Substitutions in a nanobody designed against an HD domain-containing protein from Apibacter muscae

Target sequence: MNYYQLVQDARQFSILAHKEQKYGAYPYDIHLGHVVEVLIRNAVGFYSEEDYTLLAVAWLHDILEDTNTSKEQLNIRFNINIAEIVYALTDGKGNTRKEKKEEVYKKIIYNQEAIIVKLADRIANVEFSLIHGNIEKIKKYYTEQKDLENYIKPNISTNLGKILFEYLEKIFTNNIYLIK

Starting nanobody, numbered sequentially along the chain: QVQLQESGGGLVQAGGSLRLSCAASGNIFGIISMGWYRQAPGKERELVASIMLLGLTIYADSVKGRFTISRDNAKNTVYLQMNSLKPEDTAVYYCAAFSPLFGSSSPPSPSSGFYWGQGTQVTVSS

The two are predicted to dock like this:
Amino acid sequence: MNYYQLVQDARQFSILAHKEQKYGAYPYDIHLGHVVEVLIRNAVGFYSEEDYTLLAVAWLHDILEDTNTSKEQLNIRFNINIAEIVYALTDGKGNTRKEKKEEVYKKIIYNQEAIIVKLADRIANVEFSLIHGNIEKIKKYYTEQKDLENYIKPNISTNLGKILFEYLEKIFTNNIYLIK
Amino acid sequence: QVQLQESGGGLVQAGGSLRLSCAASGNIFGIISMGWYRQAPGKERELVASIMLLGLTIYADSVKGRFTISRDNAKNTVYLQMNSLKPEDTAVYYCAAFSPLFGSSSPPSPSSGFYWGQGTQVTVSS
């Protein structure tokens, strides 16, 4: 498979699947594209299968959560590796929001590509909230940072994951006066 | 320090076009977004259009299809092409650059992390 074309297919597929969804006042693909920009801006290139996998997963990362797309459709449309990473990023089973969150983190921490995309996703959400002055969202993400510190940070084994986590820490340090 | 130099404002008849430019200079590392905001008399400053470092664009609903933001990375310059101008587009247009890493070095404000140009007047006559 042409890996450049694979990423373009992931982009097109996710835009269509999310076409009725909004991110604030904007089409949802704004958020998906922002996650891709975070990855590229922080050293994801266009050199390896892993690079292309991260970019494709960034486009697809909410598709199982938010649309009618199934894991099997992702496997057939793209490949099993992409389908497994997106699945790891999808909310877990449970009766409460806390239980669902804990199940998702358990899946994420065993997959370094899932860790990377989760961090890029959080960075995109925080950057967007800062740009738009959404103080309530910034405070929410600051509170949720404890989960990333507890579940994600100890399990990062890639340089890219470490760079992304440190960048996220710097964002909160530099903007702490908006939060407290 | 980041300095933003705006140009291209002025008076134009309804239906006309203008092109705004904004060049960034100084310590531009860490800037992830540049764009245009506008403020009409008696109103709050509002986003018109923004463009992220790698080309992701956002537009206010009121300007979609009429305005186009673009950037020239070699010149560190963003452009706003404004077509089909309406009297309600009349405002002072401000170039803005944003970094999530510069907020702690500035006075606290809701716009922390932003650098602003001086503003350029756009007036659309009916």
């Amino acid at each position: 498979m042409n890996y450049y074309q694979l990423v373009q297919d992931a982009r097109q597929f996710s835009i269509l699947a999310h076409k009725e969804q909004k991110y604030g006042a904007y089409p949802y693909d704004i958020h998906l594209g922002h996650v891709v920009e975070v990855l590229i801006r922080n050293a994801v290139g266009f050199y390896s299968e892993e690079d292309y996998t991260l970019l494709a997963v960034a486009w697809l990362h909410d598709i199982l959560e938010d649309t009618n797309t199934s894991k099997e459709q992702l496997n057939i449309r793209f490949n099993i590796n992409i389908a497994e990473i997106v699945y790891a990023l999808t909310d877990g089973k449970g009766n409460t929001r806390k239980e669902k969150k804990e199940e998702v983190y358990k899946k994420i921490i065993y997959n370094q590509e899932a860790i990377i995309v989760k961090l890029a996703d959080r960075i995109a959400n925080v950057e967007f909230s800062l740009i738009h002055g959404n103080i309530e969202k910034i405070k929410k993400y600051y509170t949720e940072q404890k989960d990333l510190e507890n579940y994600i940070k100890p399990n990062i084994s890639t340089n890219l994951g470490k760079i992304l986590f440190e960048y996220l820490e710097k964002i909160f340090t530099n903007n702490i006066y908006l939060i407290k | 320090q980041v300095q933003l130099q705006e140009s291209g404002g002025g008076l134009v008849q309804a239906g006309g076009s203008l092109r705004l430019s904004c060049a960034a200079s100084g310590n531009i590392f860490g800037i992830i977004s540049m764009g245009w905001y506008r403020q009409a008399p008696g109103k709050e400053r509002e986003l018109v259009a923004s463009i992220m470092l790698l080309g992701l664009t956002i537009y206010a609903d009121s300007v979609k299809g009429r305005f186009t933001i673009s950037r020239d990375n070699a010149k560190n310059t963003v452009y706003l092409q404004m077509n089909s101008l309406k009297p309600e587009d009349t405002a002072v247009y401000y170039c803005a650059a944003f970094s999530p890493l510069f907020g702690s070095s500035s006075p606290p404000s809701p716009s922390s992390g932003f650098y602003w140009g001086q503003g350029t007047q756009v007036t659309v006559s009916s």

All structures and effects described here are computational: prediction, not an assay, decides each outcome.

(1) The first variant carries S33M in CDR1 of the nanobody, where Ser33 only grazes Ile131 on a target helix. In the prediction, S33M behaves as an improved binder relative to the starting design. Met33 now rests against Ile131, and the likely reason for the gain is that a long, flexible, nonpolar side chain covers this hydrophobic residue better than a short hydroxyl can. The variant becomes the best design so far.

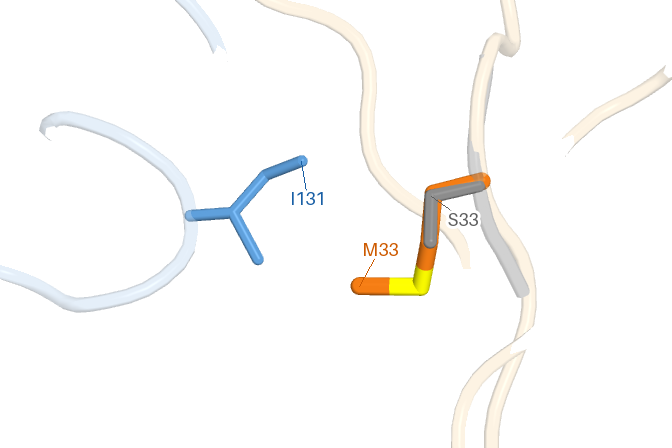
S33M beside target Ile131, with the old side chain in gray, the new one in orange and the target's residues in blue. Throughout, dashed lines are the polar contacts of just the one model drawn; the text counts only contacts that most of the models share.

(2) This variant combines I32P in CDR1 with L101I and P108E in CDR3. Beforehand, the binder's Ile32 lies against target Glu127, and its Pro108 against target Tyr177. Its Leu101 contacts target Tyr167 and Lys170 and makes a backbone hydrogen bond to Asn174. The combination is expected to weaken binding greatly and is dropped. Pro32 meets target Arg41 instead of Glu127, Ile101 keeps the leucine's contacts and adds Ile171, and Glu108 finds no lasting partner. New backbone hydrogen bonds from binder Gly103 and Ser105 to target Asn174 do not make up the difference. Losing a ring against Tyr177 or constraining CDR1 with proline could be costly, but the substitutions cannot be judged separately.

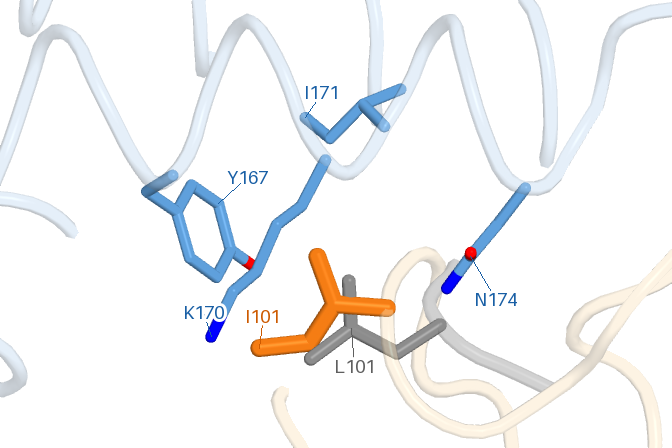
L101I with target Tyr167, Lys170, Ile171 and Asn174.

(3) I32V shortens the binder side chain that contacts target Glu127. The predicted change in binding is negligible, and Ile32 is retained. Val32 lies against target Arg41 instead, while binder Pro100 picks up Glu127 and binder Pro108 loses Tyr177. Valine keeps the branched, nonpolar character of isoleucine, which may be why the contacts can shift at little net cost.

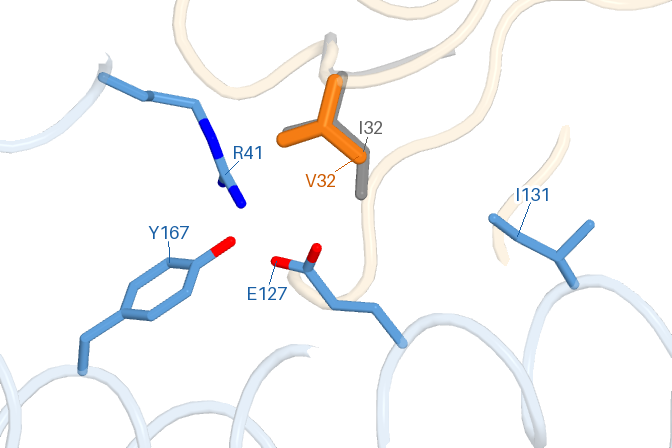
I32V with target Arg41, Glu127, Ile131 and Tyr167.

(4) F102L, G103N and G113L are made together in CDR3. The binder's Phe102 and Gly113 have no consistent contact with the target, while its Gly103 makes a backbone hydrogen bond to target Tyr177. The modelled complex binds more tightly than that of the best design so far, and all three substitutions are carried forward. Leu113 lies against target Leu130 and Asn175, Leu102 makes a backbone hydrogen bond to Asn174, and Asn103 only brushes Asn174. Elsewhere in the loop, Pro100 gains a backbone hydrogen bond to Asn174 as Leu101 loses one, and Pro110 reaches target Gly133 and Ile135. Adding a nonpolar side chain next to Leu130 is a plausible source of the gain, although no variant isolates it.

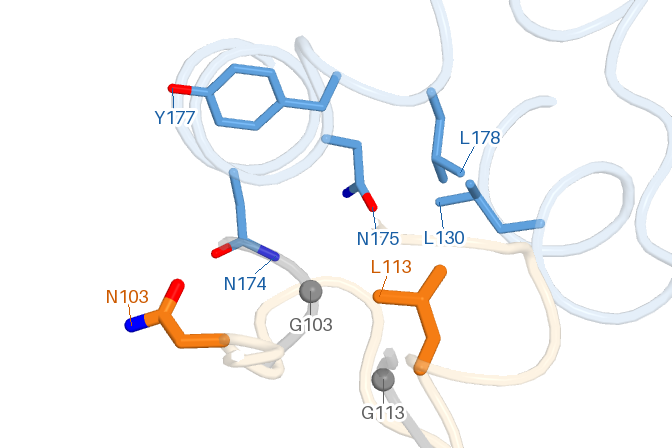
G113L and G103N with target Leu130, Asn174, Asn175, Tyr177 and Leu178.

(5) L113F replaces the binder leucine that contacts target Leu130 and Asn175 with an aromatic residue. The variant behaves computationally as a severely compromised binder, so Leu113 stays. Phe113 keeps both partners and also reaches target Leu178. However, binder Pro100 and Leu102 lose their backbone hydrogen bonds to Asn174, although Leu101 regains its own, and binder Leu53 loses contact with target Arg41. The larger, rigid ring probably fits only by shifting the rest of the nanobody, so an added local contact comes at the expense of the wider interface.

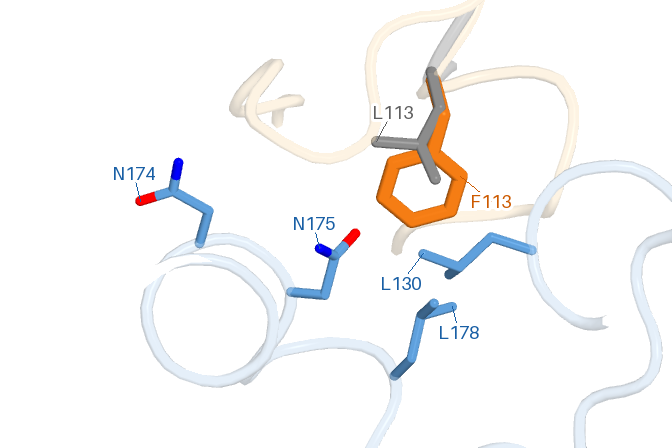
L113F with target Leu130, Asn174, Asn175 and Leu178.

(6) P100L and L102Y both alter CDR3. The binder's Pro100 sits against target Ile171 and makes backbone hydrogen bonds to Asn174 and Asn175, and the backbone of its Leu102 also bonds to Asn174. The pair is expected to weaken binding sharply and is not kept. The variant cannot be placed reliably on the target, so its contacts are unknown. Proline may hold the loop in the shape these hydrogen bonds require, but a contribution from Tyr102 cannot be excluded.

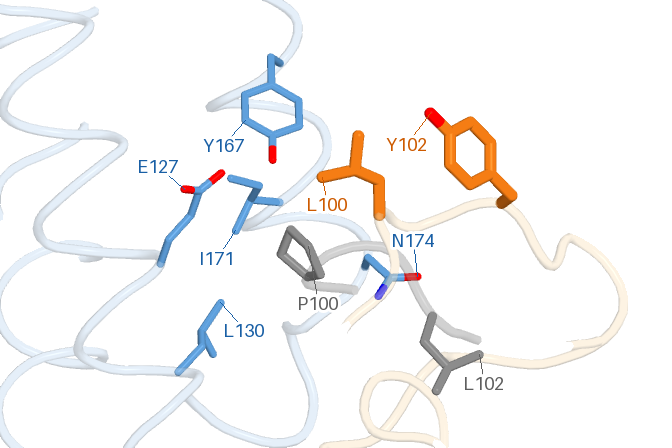
P100L and L102Y, laid onto the earlier design's pose, with target Glu127, Leu130, Tyr167, Ile171 and Asn174.

(7) This variant pairs L54V in CDR2 with S109D in CDR3. The binder's Leu54 contacts target Glu37 and Ile40, with a backbone hydrogen bond to Glu37, while its Ser109 only skims target Leu178. The computed effect on binding is essentially nil, and neither substitution is adopted. Val54 preserves the leucine's interactions and adds Arg41, and Asp109 remains at the margin of Leu178. A backbone hydrogen bond does not need a particular side chain, which probably helps position 54 accept a smaller one.

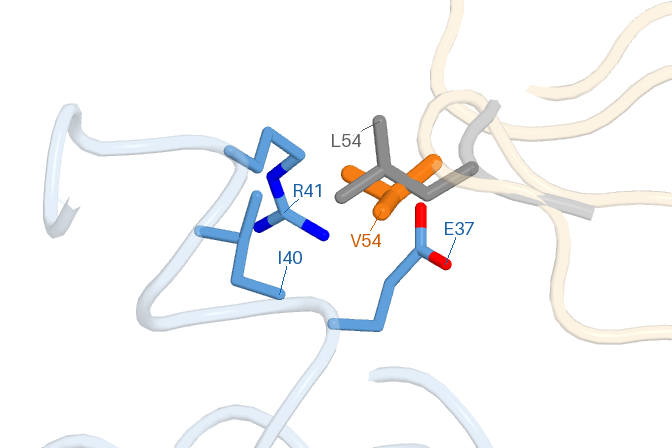
L54V with target Glu37, Ile40 and Arg41.

(8) L54I and I58T in CDR2 are combined with F98L in CDR3. The binder's Leu54 engages target Glu37 and Ile40, its Ile58 lies against Tyr26 and Ile30, and its Phe98 covers Leu130 and Ile131. The resulting complex is predicted to bind far less tightly than that of the best design so far, and the variant is discarded. No dependable binding arrangement emerges. Threonine and leucine offer less nonpolar surface than the residues they replace at two separate hydrophobic patches, which could account for the loss, though the share of each substitution is unresolved.

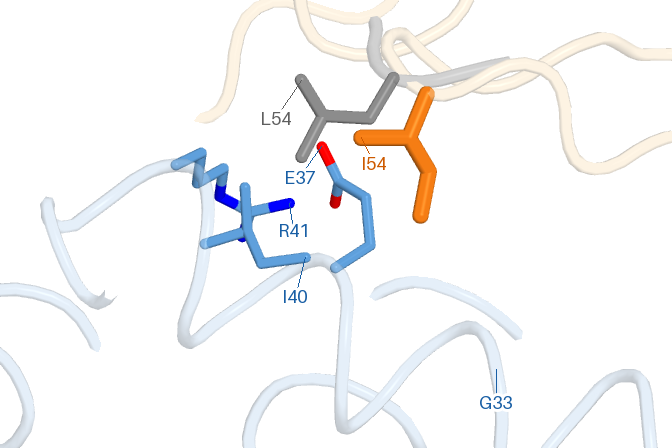
L54I with target Gly33, Glu37, Ile40 and Arg41.

(9) I32W places tryptophan in CDR1, where the binder's Ile32 at this stage contacts both Arg41 and Glu127 of the target. In the prediction, the variant behaves as a badly compromised binder, and Ile32 is kept. Its position on the target is uncertain. Since valine is tolerated here, the likeliest explanation is that the space by these two helical residues suits a compact side chain and cannot hold an indole ring.

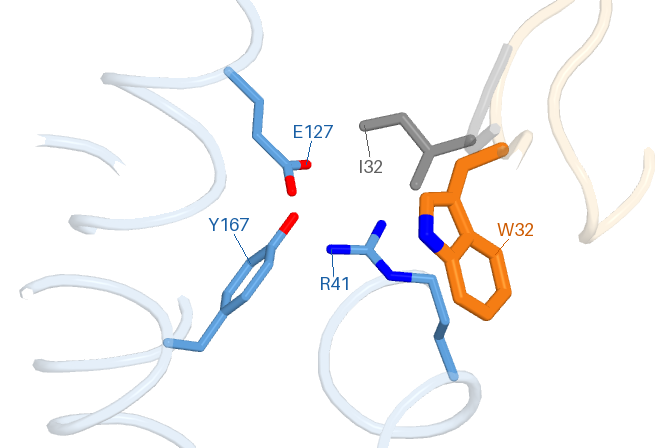
I32W, laid onto the earlier design's pose, with target Arg41, Glu127 and Tyr167.

(10) Y59R changes a CDR2 residue of the binder that makes only glancing contact with Tyr26, in a target loop. It is expected to leave binding about as it is and is not carried forward. Arg59 is just as peripheral to Tyr26. The position appears to lie outside the main interface, where exchanging an aromatic ring for a positive charge matters little.

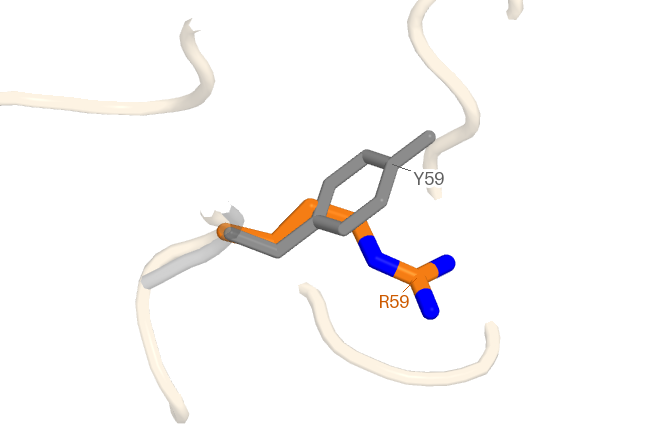
Y59R, with no target residue close enough to be drawn.

(11) I32Y, F98D and L113Y are introduced together. In the best design so far, Ile32 contacts target Arg41 and Glu127, Phe98 contacts target Leu130 and Ile131, and Leu113 contacts target Leu130 and Asn175. The predicted change in binding is a large decrease, and the variant is set aside. The model gives no trustworthy complex. Any of the three could be responsible: aromatic rings at positions 32 and 113 are already unfavorable as single substitutions, and aspartate would bring a charge against a nonpolar patch.

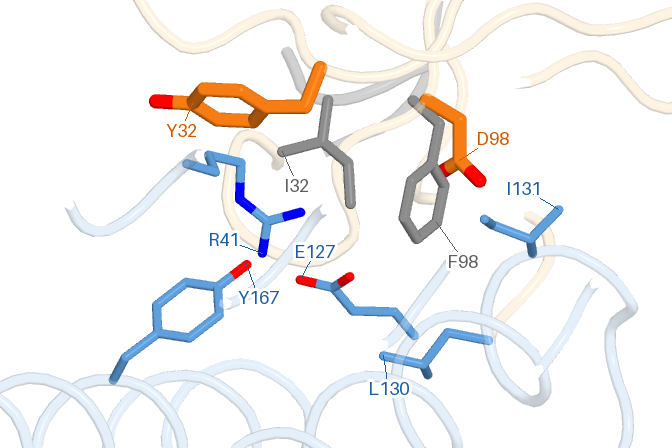
I32Y and F98D, laid onto the earlier design's pose, with target Arg41, Glu127, Leu130, Ile131 and Tyr167.

(12) F98I and L101N change two hydrophobic CDR3 residues. The binder's Phe98 rests on target Leu130 and Ile131, and its Leu101 on target Tyr167, Lys170 and Ile171. The modelled complex binds much less tightly than that of the best design so far, so both original residues remain. The variant has no well-defined placement. Isoleucine lacks the reach and flat face of phenylalanine, and asparagine is a polar partner for a largely nonpolar helix face. Either mismatch, or both, may underlie the result.

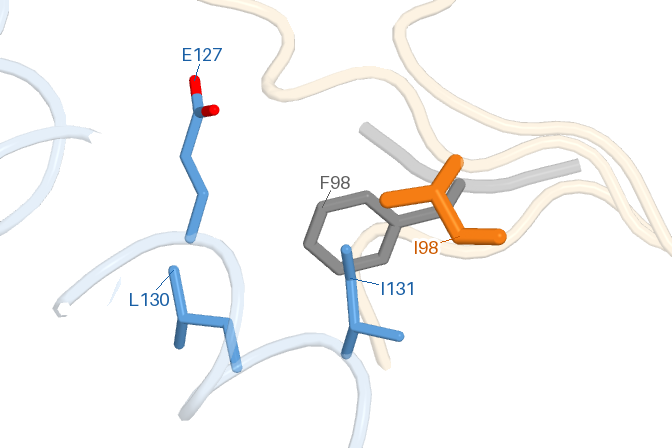
F98I with target Glu127, Leu130 and Ile131.

(13) I32M, L53V and N103K alter one position in each CDR. The binder's Ile32 contacts target Arg41 and Glu127, its Leu53 also lies against Arg41, and its Asn103 lightly touches Asn174. The variant behaves computationally as a strongly compromised binder and is not retained. Its docking is too uncertain to yield contacts. Changing both of these neighbors of Arg41 at once may disturb the fit around it, but the cause is not established.

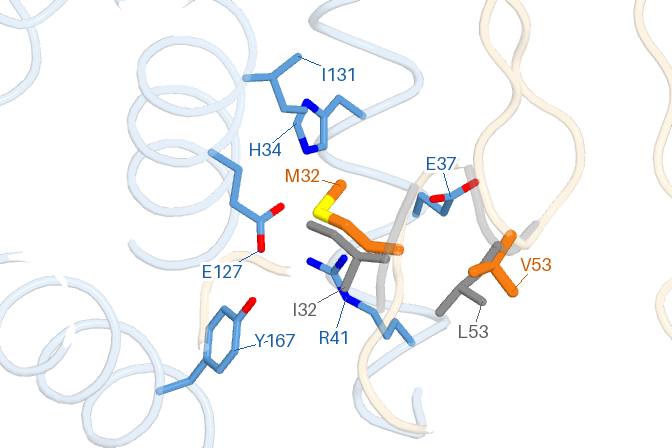
I32M and L53V with target His34, Glu37, Arg41, Glu127, Ile131 and Tyr167.

(14) F98Y adds a hydroxyl to the binder ring that lies against target Leu130 and Ile131. It is expected to weaken binding drastically, and Phe98 stays. Even this small change leaves the nanobody without a reliable placement. The hydroxyl probably either clashes or is buried without a hydrogen-bonding partner. Together with the multiple substitutions that include leucine, aspartate or isoleucine here, this suggests a site that is selective for both shape and nonpolar character.

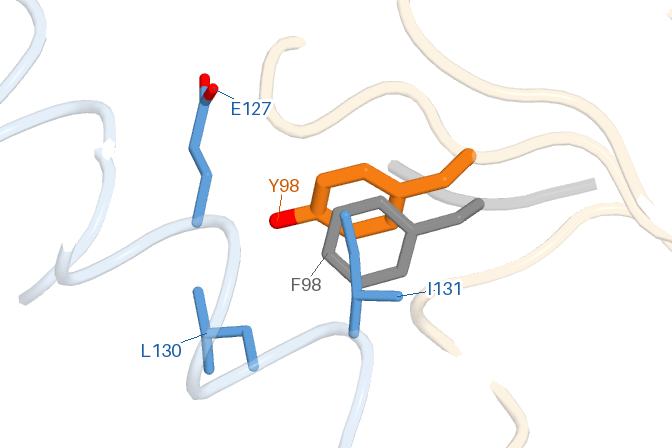
F98Y with target Glu127, Leu130 and Ile131.

(15) M52F replaces the CDR2 methionine that contacts target His34 and Glu37. The computed change in binding is minimal, and Met52 is retained. Phe52 keeps both contacts and extends to target Ile131. This position evidently has room for a ring, but the extra contact may add little because binder Met33, Phe98 and Phe114 already surround Ile131.

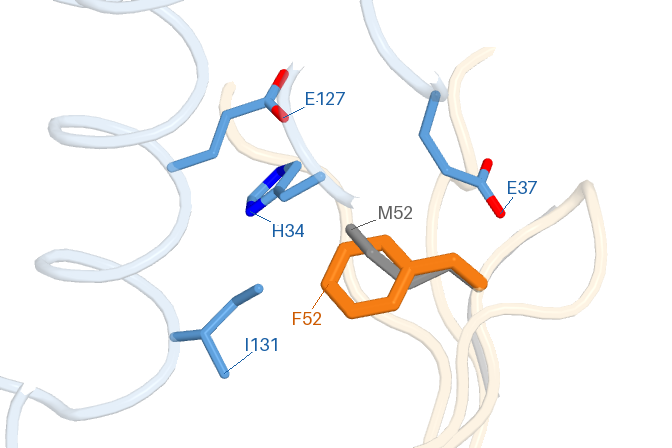
M52F with target His34, Glu37, Glu127 and Ile131.

(16) L54A in CDR2 is paired with P110V in CDR3. The binder's Leu54 contacts target Glu37 and Ile40 and bonds to Glu37 through its backbone, while its Pro110 lies against target Gly133, Ile135 and Leu178. The complex is predicted to bind more tightly than that of the best design so far, and both substitutions are carried forward. Ala54 maintains the leucine's interactions and adds Arg41, whereas Val110 keeps only Leu178. Binder Asn103 gains a hydrogen bond to target Tyr177, and binder Leu102 loses its backbone bond to Asn174. Alanine may let CDR2 sit closer to the helix, or removing the proline may let CDR3 settle differently. Neither is tested alone, and valine at position 54 also reaches Arg41 in a variant that shows no gain.

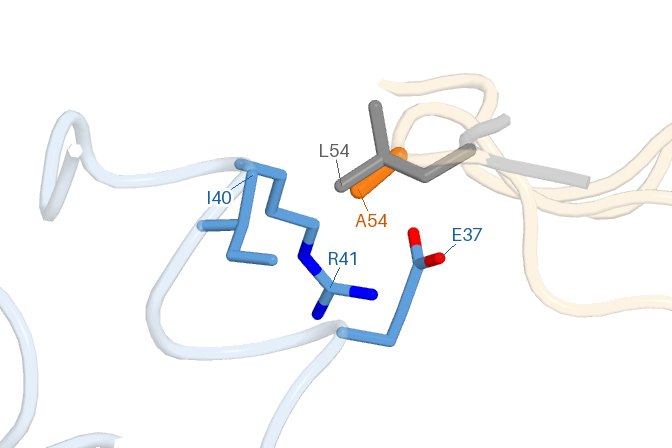
L54A with target Glu37, Ile40 and Arg41.

(17) L102R changes a CDR3 residue of the binder that now only grazes target Asn174. In the prediction, the variant behaves as a binder roughly equivalent to the best design so far, and it is not adopted. Arg102 makes a backbone hydrogen bond to Asn174, while binder Asn103 loses its bond to Tyr177. These changes may offset each other, and the arginine side chain finds no evident partner.

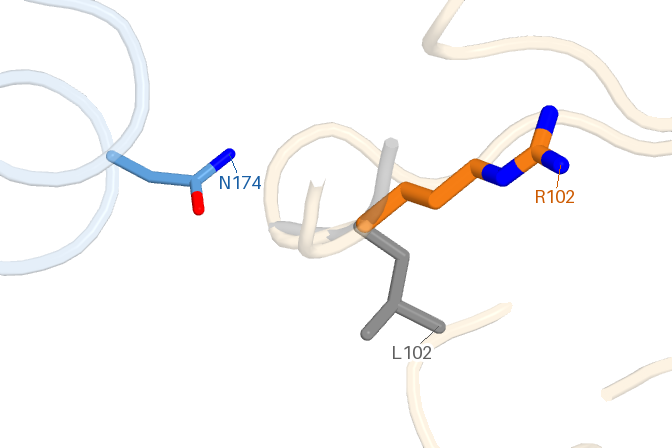
L102R with target Asn174.

The best design overall is variant 16, which carries S33M, L54A, F102L, G103N, P110V and G113L. Its interface is modelled with confidence, and it is predicted to bind far better than the starting nanobody.

Final sequence: QVQLQESGGGLVQAGGSLRLSCAASGNIFGIIMMGWYRQAPGKERELVASIMLAGLTIYADSVKGRFTISRDNAKNTVYLQMNSLKPEDTAVYYCAAFSPLLNSSSPPSVSSLFYWGQGTQVTVSS

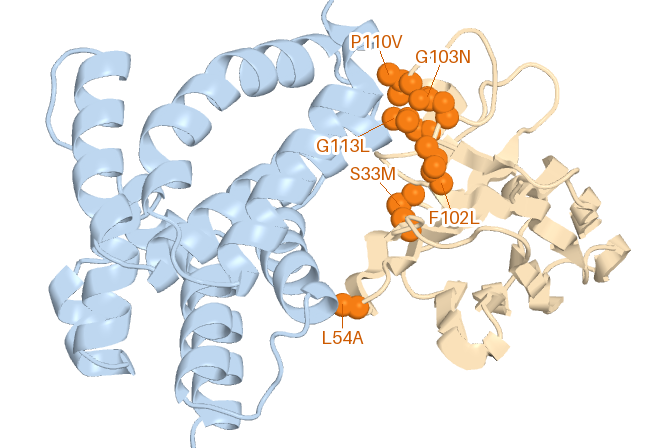
The whole final complex, with the target in pale blue, the binder in pale orange and the side chains that differ from the start as orange spheres.

The predictions favor a binder that covers the target's Leu130 and Ile131 with closely fitted nonpolar side chains: methionine at 33, phenylalanine at 98 and 114, and leucine at 113. The evidence is most direct for Met33, Phe98 and Leu113, each of which outperforms an alternative in a single substitution. Next to target Arg41 and Glu127, binder position 32 suits a compact branched residue, isoleucine or valine.

On either side of this patch, the favored designs combine hydrophobic contact with backbone hydrogen bonds. In CDR2, the backbone of residues 53 to 56 bonds to target Glu37, position 54 accepts a side chain as small as alanine, and Ile58 covers target Tyr26 and Ile30. In CDR3, Pro100 and Leu101 lie on the target helix bearing Tyr167 and Ile171 and bond to its Asn174, while Asn103, Pro108 and Ser109 engage target Tyr177. The case for keeping Ile58, Pro100, Leu101 and Pro108 rests on their contacts and on variants with several substitutions, so it is less certain.

The predictions argue against large aromatic rings at binder positions 32 and 113, and against replacing Phe98, even with tyrosine. Phenylalanine at 52 and arginine at 59 or 102 are tolerated without benefit. An additional contact is not in itself a predicted gain, particularly if it disturbs the interactions already in place.